Interviewer: The target is the bacterial tRNA threonylcarbamoyladenosine biosynthesis protein TsaE: MLLPDIDATRDLAASLAPLARRGDVIGLVGPLGAGKTTFARSFIGALGGTDLVPSPTWSLVEQHATGAGDVWHFDLHRLERADDVWELGLEDALADGITLIEWPEIVERLLPPARLTLRLDHAGTGRTVTLEPGATWGSRLQEVARDG

The starting design is a 69-residue minibinder: MLTPRERRILERLRRRFRYQSRLARREGGLEEQAAYMLRTARIVRRRLPPGVPLPVFRVEDGEYVEASL

Modelled complex:
């Protein structure tokens, strides 16, 4: 799917955010600058989260209070060891939160197989996205496409 | 007296703060570390009764150490 500009990325995030449920994981895969952080912040914003919480580039994790509960935003680009993710609070995120993970590859085996993965890439002045739904996401995505 | 659930929440919060303190020591960022701890503590506070103390970390001799409230 082509995302011609940043507003298209924001619109995608706004479309997916209402589908999220406690315990869900969304993995964001792609090169630097592919729109992962823009998606994550727009998703959190669509759930009523504030812009005052920074992106987790330094801290590797930021926790957001939203109308849908806590949203956990991980950026694992600088994570050195997969098991360190537990010290960042992944267990709490999986139990009670909605989890967004940039650069999830190092912890892929620790994540539920029923997760959604967005694969983003550069495409000229825009981006591409491929949605890779786990078992529970396929029907939810069909509902959005039907209304679209 | 802390419940088992409250004890687990606090233990996990201490682990998160210790991990983030190691990052700050290795890479710099004491101000970012303090801000992170404050933001995170505000969120975790909402999951605990008002009388339950949260861990506080201070800089002593160039290192983050846990302090009593």
């Amino acid at each position: 799917m082509l995302l011609p500009d940043i507003d298209a990325t924001r619109d995608l995030a706004a479309s997916l955010a209402p589908l999220a449920r406690r315990g869900d994981v969304i993995g964001l895969v792609g090169p630097l600058g592919a729109g992962k952080t823009t998606f994550a912040r727009s998703f959190i914003g669509a759930l009523g989260g504030t812009d005052l919480v920074p992106s987790p580039t330094w801290s590797l994790v930021e926790q957001h209070a939203t109308g849908a509960g806590d949203v956990w935003h991980f950026d694992l680009h600088r994570l050195e060891r997969a098991d360190d993710v537990w010290e960042l609070g992944l267990e709490d995120a999986l139990a009670d939160g909605i989890t967004l993970i940039e650069w999830p590859e190092i912890v892929e085996r620790l994540l539920p197989p029923a997760r959604l993965t967005l694969r983003l890439d550069h495409a000229g002045t825009g981006r591409t996205v491929t949605l890779e739904p786990g078992a529970t996401w396929g029907s939810r995505l069909q509902e959005v496409a039907r209304d679209g | 007296m802390l419940t088992p659930r409250e004890r687990r929440i606090l233990e996990r919060l201490r682990r998160r703060f210790r991990y983030q303190s190691r990052l700050a020591r290795r890479e710099g960022g004491l101000e970012e570390q303090a801000a992170y701890m404050l933001r995170t503590a505000r969120i975790v506070r909402r999951r605990l009764p008002p009388g339950v103390p949260l861990p506080v970390f201070r800089v002593e001799d160039g290192e983050y150490v846990e302090a009593s409230l």

Where do they meet?

Designer: The binder's first helix faces an acidic stretch of the target, from Asp84 to Asp92, that also offers Leu88 for packing. Its second helix lies along the target's Val61, Glu62 and Gln63. None of these binders has been made or tested, so structures and binding effects alike are predictions. Each variant is compared with the reference, the best design so far.

Interviewer: In the binder's first helix, Arg12 forms salt bridges with the target's Glu91 and Asp92. Is predicted binding worse or better with Arg12 to His?

Designer: Worse, and the variant has no reliable placement on the target. Histidine is shorter and mostly neutral, so it probably cannot sustain those charge pairs.

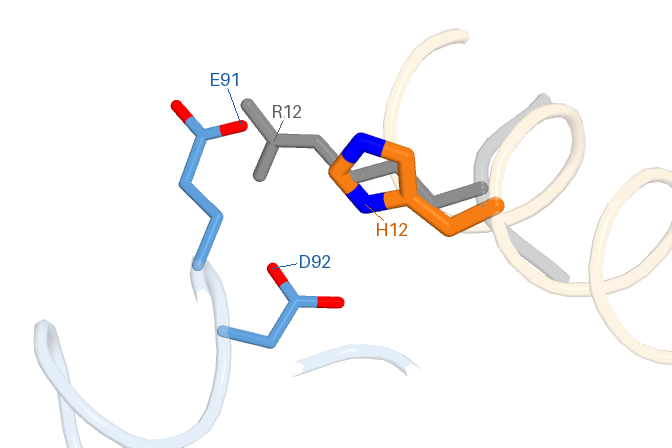
Arg12 to His, overlaid on the reference pose near the target's Glu91 and Asp92, with the old side chain gray, the new one orange and target residues blue. Throughout, dashed lines are the polar contacts of just the one model drawn; the text follows the consensus of the predictions, so the two can differ.

Interviewer: On the same helix, Gln20 hydrogen-bonds to the target's Ser59 backbone and rests against Leu88. Judge Gln20 to Arg: does predicted binding drop?

Designer: No, it climbs sharply, and this becomes the reference. Arginine keeps the Ser59 bond but leaves Leu88, while the binder's Arg26 and Glu27 lose their salt bridges to the target's Glu80 and Arg78. Added positive charge may suit this acidic surface, but the contacts don't explain the gain.

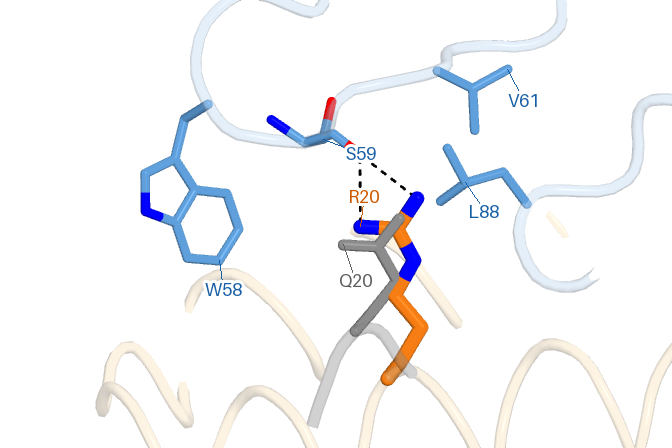
Gln20 to Arg, with the target's Trp58, Ser59, Val61 and Leu88.

Interviewer: In the binder's second helix, Tyr36 lies against the target's Ser59, Val61 and Glu62. Is Tyr36 to His likely to harm binding?

Designer: No, it is predicted to help, and it carries forward. Histidine still touches Ser59 and Val61, and adds hydrogen bonds to the Val61 backbone and to Glu62. The smaller ring seems to put its nitrogens where the target can use them. The binder's Arg16 also gains a bond to the target's Leu88 backbone.

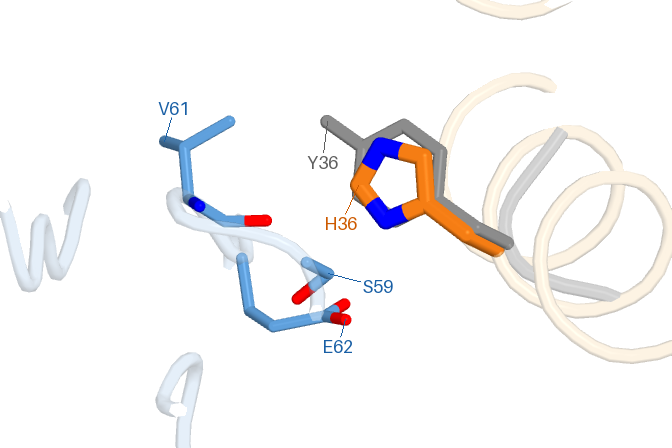
Tyr36 to His, with the target's Ser59, Val61 and Glu62.

Interviewer: Besides that, Arg16 hydrogen-bonds to the target's Gln63 and nestles against Trp72, Leu88 and Gly89. Is Arg16 to Glu bad news for modelled binding?

Designer: Yes, very bad, leaving the binding pose uncertain. Glutamate cannot donate those hydrogen bonds, and the acidic neighbourhood probably repels it.

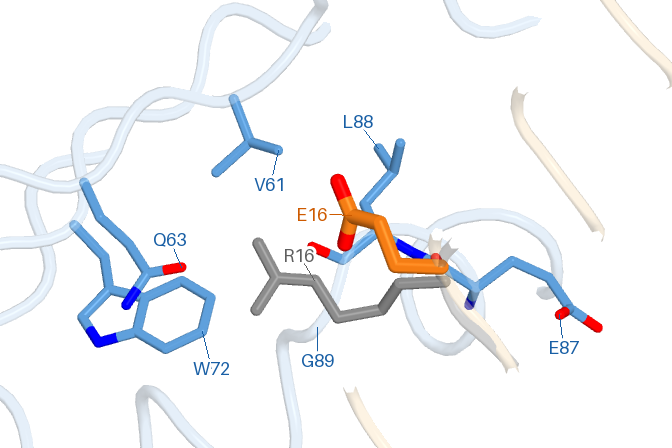
Arg16 to Glu, overlaid on the reference pose near the target's Gln63, Trp72, Leu88 and Gly89.

Interviewer: The binder's Arg20 holds the target's Ser59 backbone. Is computed binding worse or better with Arg20 to Lys?

Designer: Much worse. Lysine keeps that hydrogen bond and even presses against Ser59, so its contacts offer little explanation. Charge alone appears insufficient; arginine's reach or flat guanidinium group may matter.

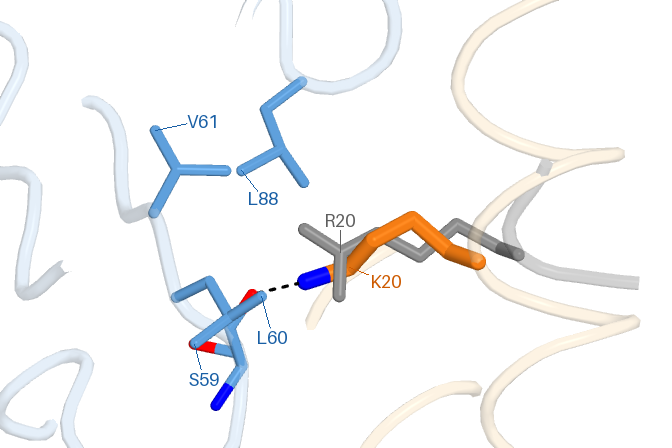
Arg20 to Lys, with the target's Ser59, Leu60, Val61 and Leu88.

Interviewer: Ile43, in the binder's second helix, sits against the target's Gln63 and His64. With Ile43 to Arg, does predicted binding drop?

Designer: Yes, steeply. Arginine keeps that packing, forms a salt bridge with the target's Asp51 and bonds to the Gln63 backbone. Elsewhere, however, the binder's Arg5 loses its salt bridge to Asp96, Tyr19 its bond to Asp84, and His36 its packing against Val61. The longer side chain may shift the binder, costing more than it adds.

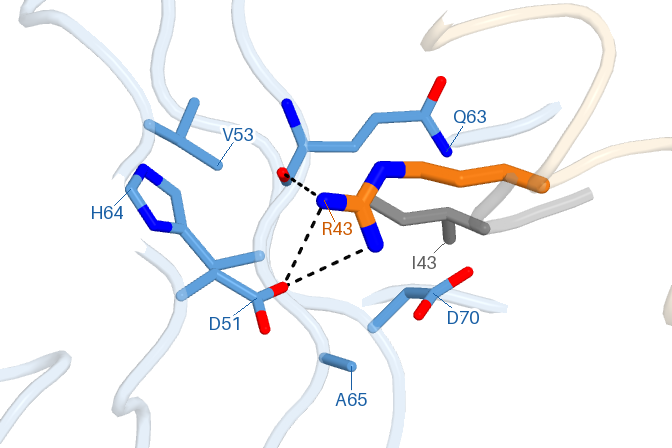
Ile43 to Arg, with the target's Asp51, Gln63 and His64.

Interviewer: Return to the binder's Arg16, among the target's Gln63, Trp72, Leu88 and Gly89. Is Arg16 to Lys likely to be harmful?

Designer: Yes, it is predicted to do great harm. Lysine gives up those contacts for a salt bridge with the target's Asp92. The site seems to need arginine's combination of hydrogen bonding and broad packing surface.

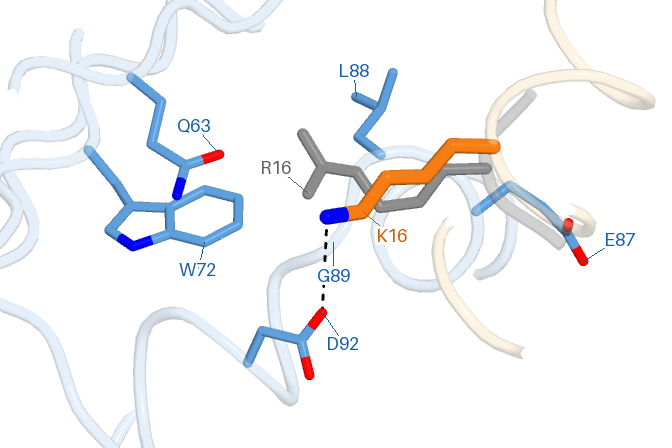
Arg16 to Lys, with the target's Gln63, Trp72, Leu88 and Asp92.

Interviewer: Arg39, on the binder's second helix, touches the target's Pro54 and forms a salt bridge with Glu62. Is Arg39 to Glu bad news?

Designer: Yes, predicted binding falls heavily, and no dependable pose emerges. An acid facing Glu62 probably turns attraction into repulsion.

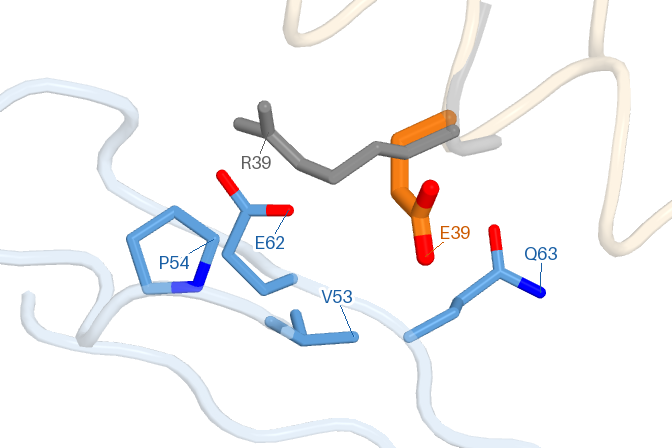
Arg39 to Glu, overlaid on the reference pose near the target's Pro54 and Glu62.

Interviewer: Take the binder's Ile43 again, against the target's Gln63 and His64. Is modelled binding worse or better with Ile43 to Asp?

Designer: Far worse, with the placement in doubt. Aspartate offers little packing surface and is poor in helices. Since arginine also loses, this spot may prefer a compact nonpolar side chain.

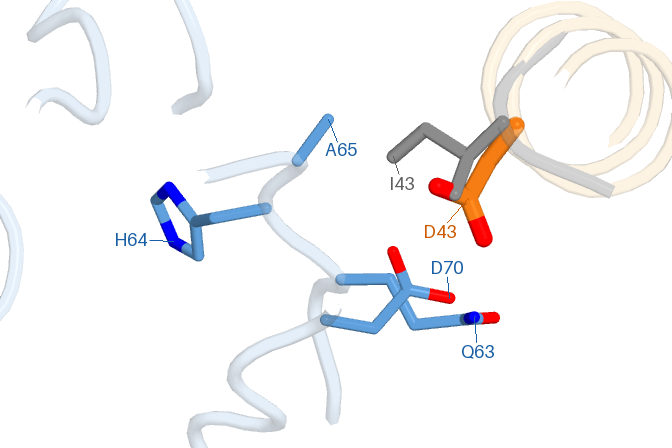
Ile43 to Asp, overlaid on the reference pose near the target's Gln63, His64 and Asp70.

Interviewer: Judge Arg39 to Met, at the binder's contact with the target's Pro54 and Glu62. Does predicted binding drop?

Designer: Yes, by a lot, and the pose is unreliable. Methionine is long and flexible but uncharged, which suggests that packing alone cannot replace the salt bridge.

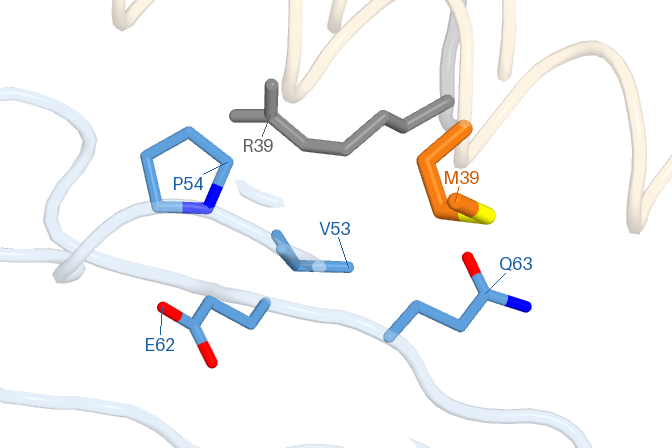
Arg39 to Met, with the target's Pro54 and Glu62.

Interviewer: Tyr19, in the binder's first helix, hydrogen-bonds to the target's Asp84 and lies across Glu87 and Leu88. Is Tyr19 to Lys likely to hurt?

Designer: Yes, severely in the prediction, which finds no convincing pose. Lysine might complement the nearby acids, but it presumably cannot match the ring's packing and the hydroxyl's placement.

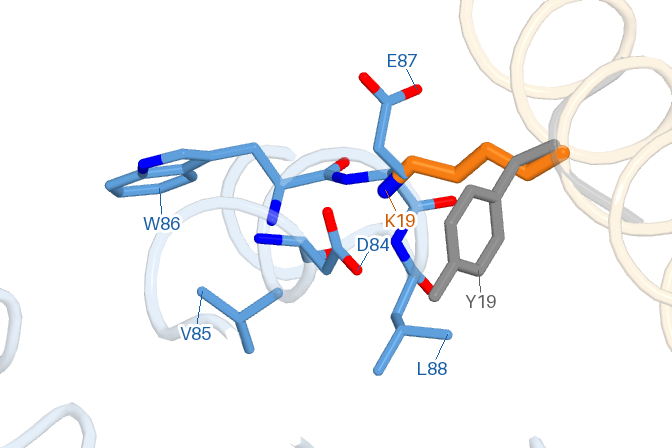
Tyr19 to Lys, overlaid on the reference pose near the target's Asp84, Glu87 and Leu88.

Interviewer: What about Arg16 to Tyr, where the binder meets the target's Gln63, Trp72 and Leu88? Is that bad news?

Designer: Yes, computed binding is far weaker and the pose uncertain. Tyrosine has a flat surface, but probably lacks the flexibility and hydrogen-bonding pattern that fit arginine here.

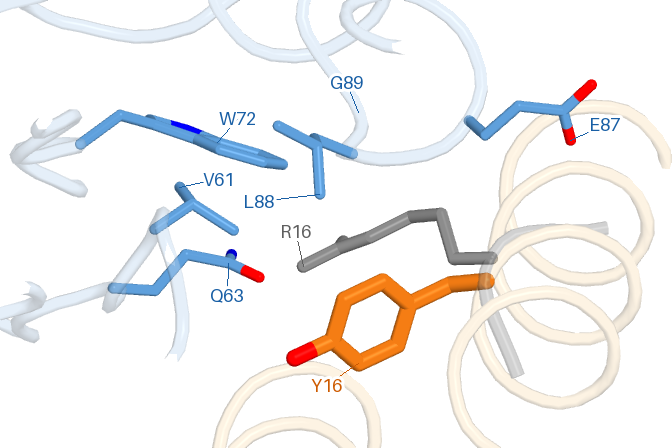
Arg16 to Tyr, overlaid on the reference pose near the target's Gln63, Trp72 and Leu88.

Interviewer: The binder's Arg12 still pairs with the target's Glu91 and Asp92. Is predicted binding worse or better with Arg12 to Glu?

Designer: Much worse, with no trustworthy placement. Like histidine, glutamate cannot stand in for a long positive side chain, and it likely repels those acids too.

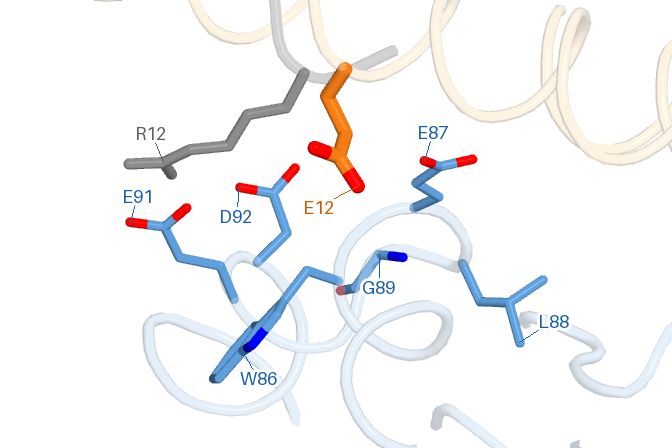
Arg12 to Glu, with the target's Glu91 and Asp92.

Interviewer: Judge Arg39 to His, again facing the target's Pro54 and Glu62. Does modelled binding drop?

Designer: Yes, sharply, and the pose is doubtful. Acidic, nonpolar and now short polar replacements all lose, pointing to a need for positive charge that reaches Glu62.

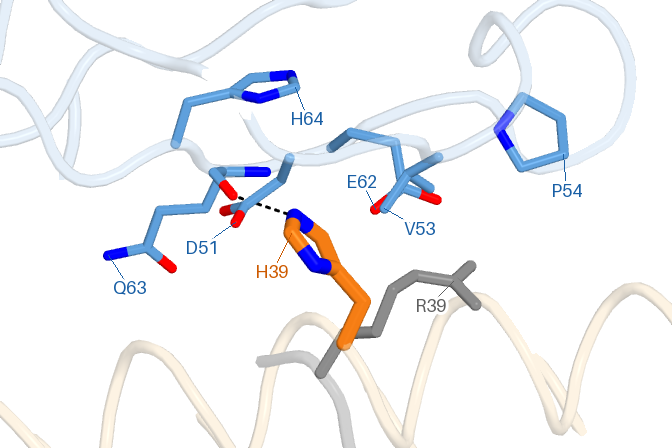
Arg39 to His, with the target's Pro54 and Glu62.

Interviewer: Val44, in the binder's second helix, has no consistent contact with the target. Is Val44 to Tyr likely to be harmful?

Designer: No, it is predicted to be beneficial, and becomes the reference. Tyrosine leans on the target's Gln63 and hydrogen-bonds to it, apparently spanning a gap that valine cannot. The gain comes although the binder's His36 leaves Ser59, Ile43 leaves His64, and Glu27 sits near the like-charged Glu80.

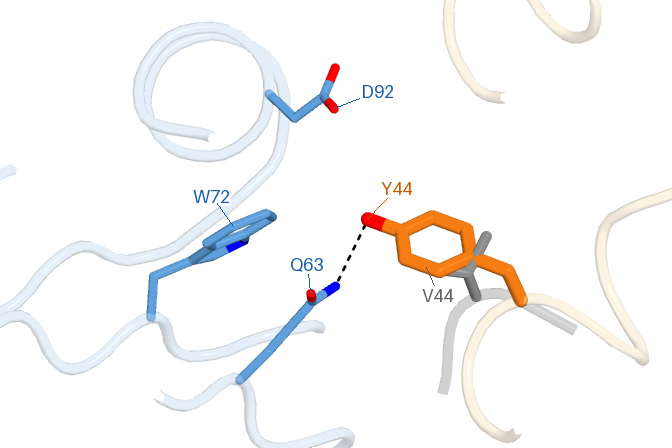
Val44 to Tyr, with the target's Gln63, Trp72 and Asp92.

Interviewer: Gly28, in the loop between those binder helices, makes no lasting target contact in the reference. Is Gly28 to Pro bad news?

Designer: Yes, predicted binding worsens. Proline makes no lasting contact either, and the binder's Glu27 is no longer near the target's Glu80, so contacts don't account for the loss. The turn may need glycine's backbone freedom.

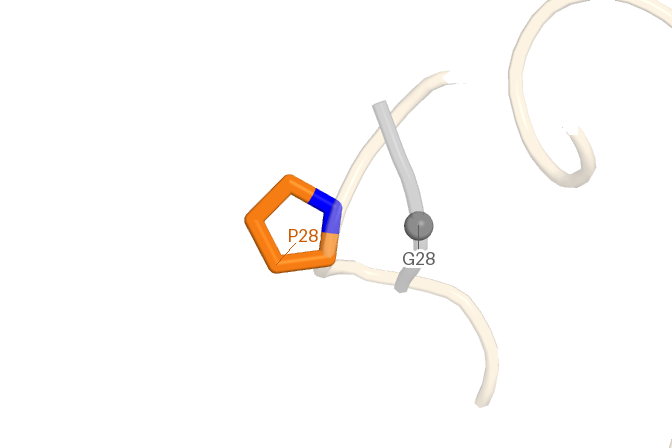
Gly28 to Pro, with no target residue close enough to be drawn.

Interviewer: Which design comes out best overall?

Designer: The one carrying Gln20 to Arg, Tyr36 to His and Val44 to Tyr. It is predicted to bind far better than the start, with a confidently modelled interface.

Its sequence is: MLTPRERRILERLRRRFRYRSRLARREGGLEEQAAHMLRTARIYRRRLPPGVPLPVFRVEDGEYVEASL

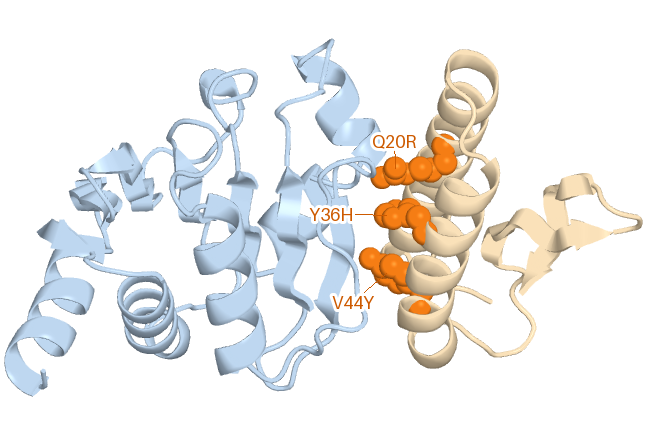
The final complex, target pale blue and binder pale orange, with side chains that differ from the start as orange spheres.

Interviewer: So what does this target want from a binder?

Designer: On the binder's first helix, the predictions favor arginine at 12 for the target's Glu91 and Asp92, at 16 for Gln63, Trp72 and Leu88, and at 20 for the Ser59 backbone. Tyrosine at 19 covers Asp84, Glu87 and Leu88.

On the second helix, they favor histidine at 36 for the target's Val61 backbone and Glu62, arginine at 39 for Glu62, and isoleucine at 43 with tyrosine at 44 against Gln63.

They disfavor acids at 12, 16, 39 and 43, neutral replacements for the arginines at 12, 16 and 39, and proline at 28. Positive charge alone is not enough: lysine at 16, 19 or 20 and arginine at 43 all weaken predicted binding.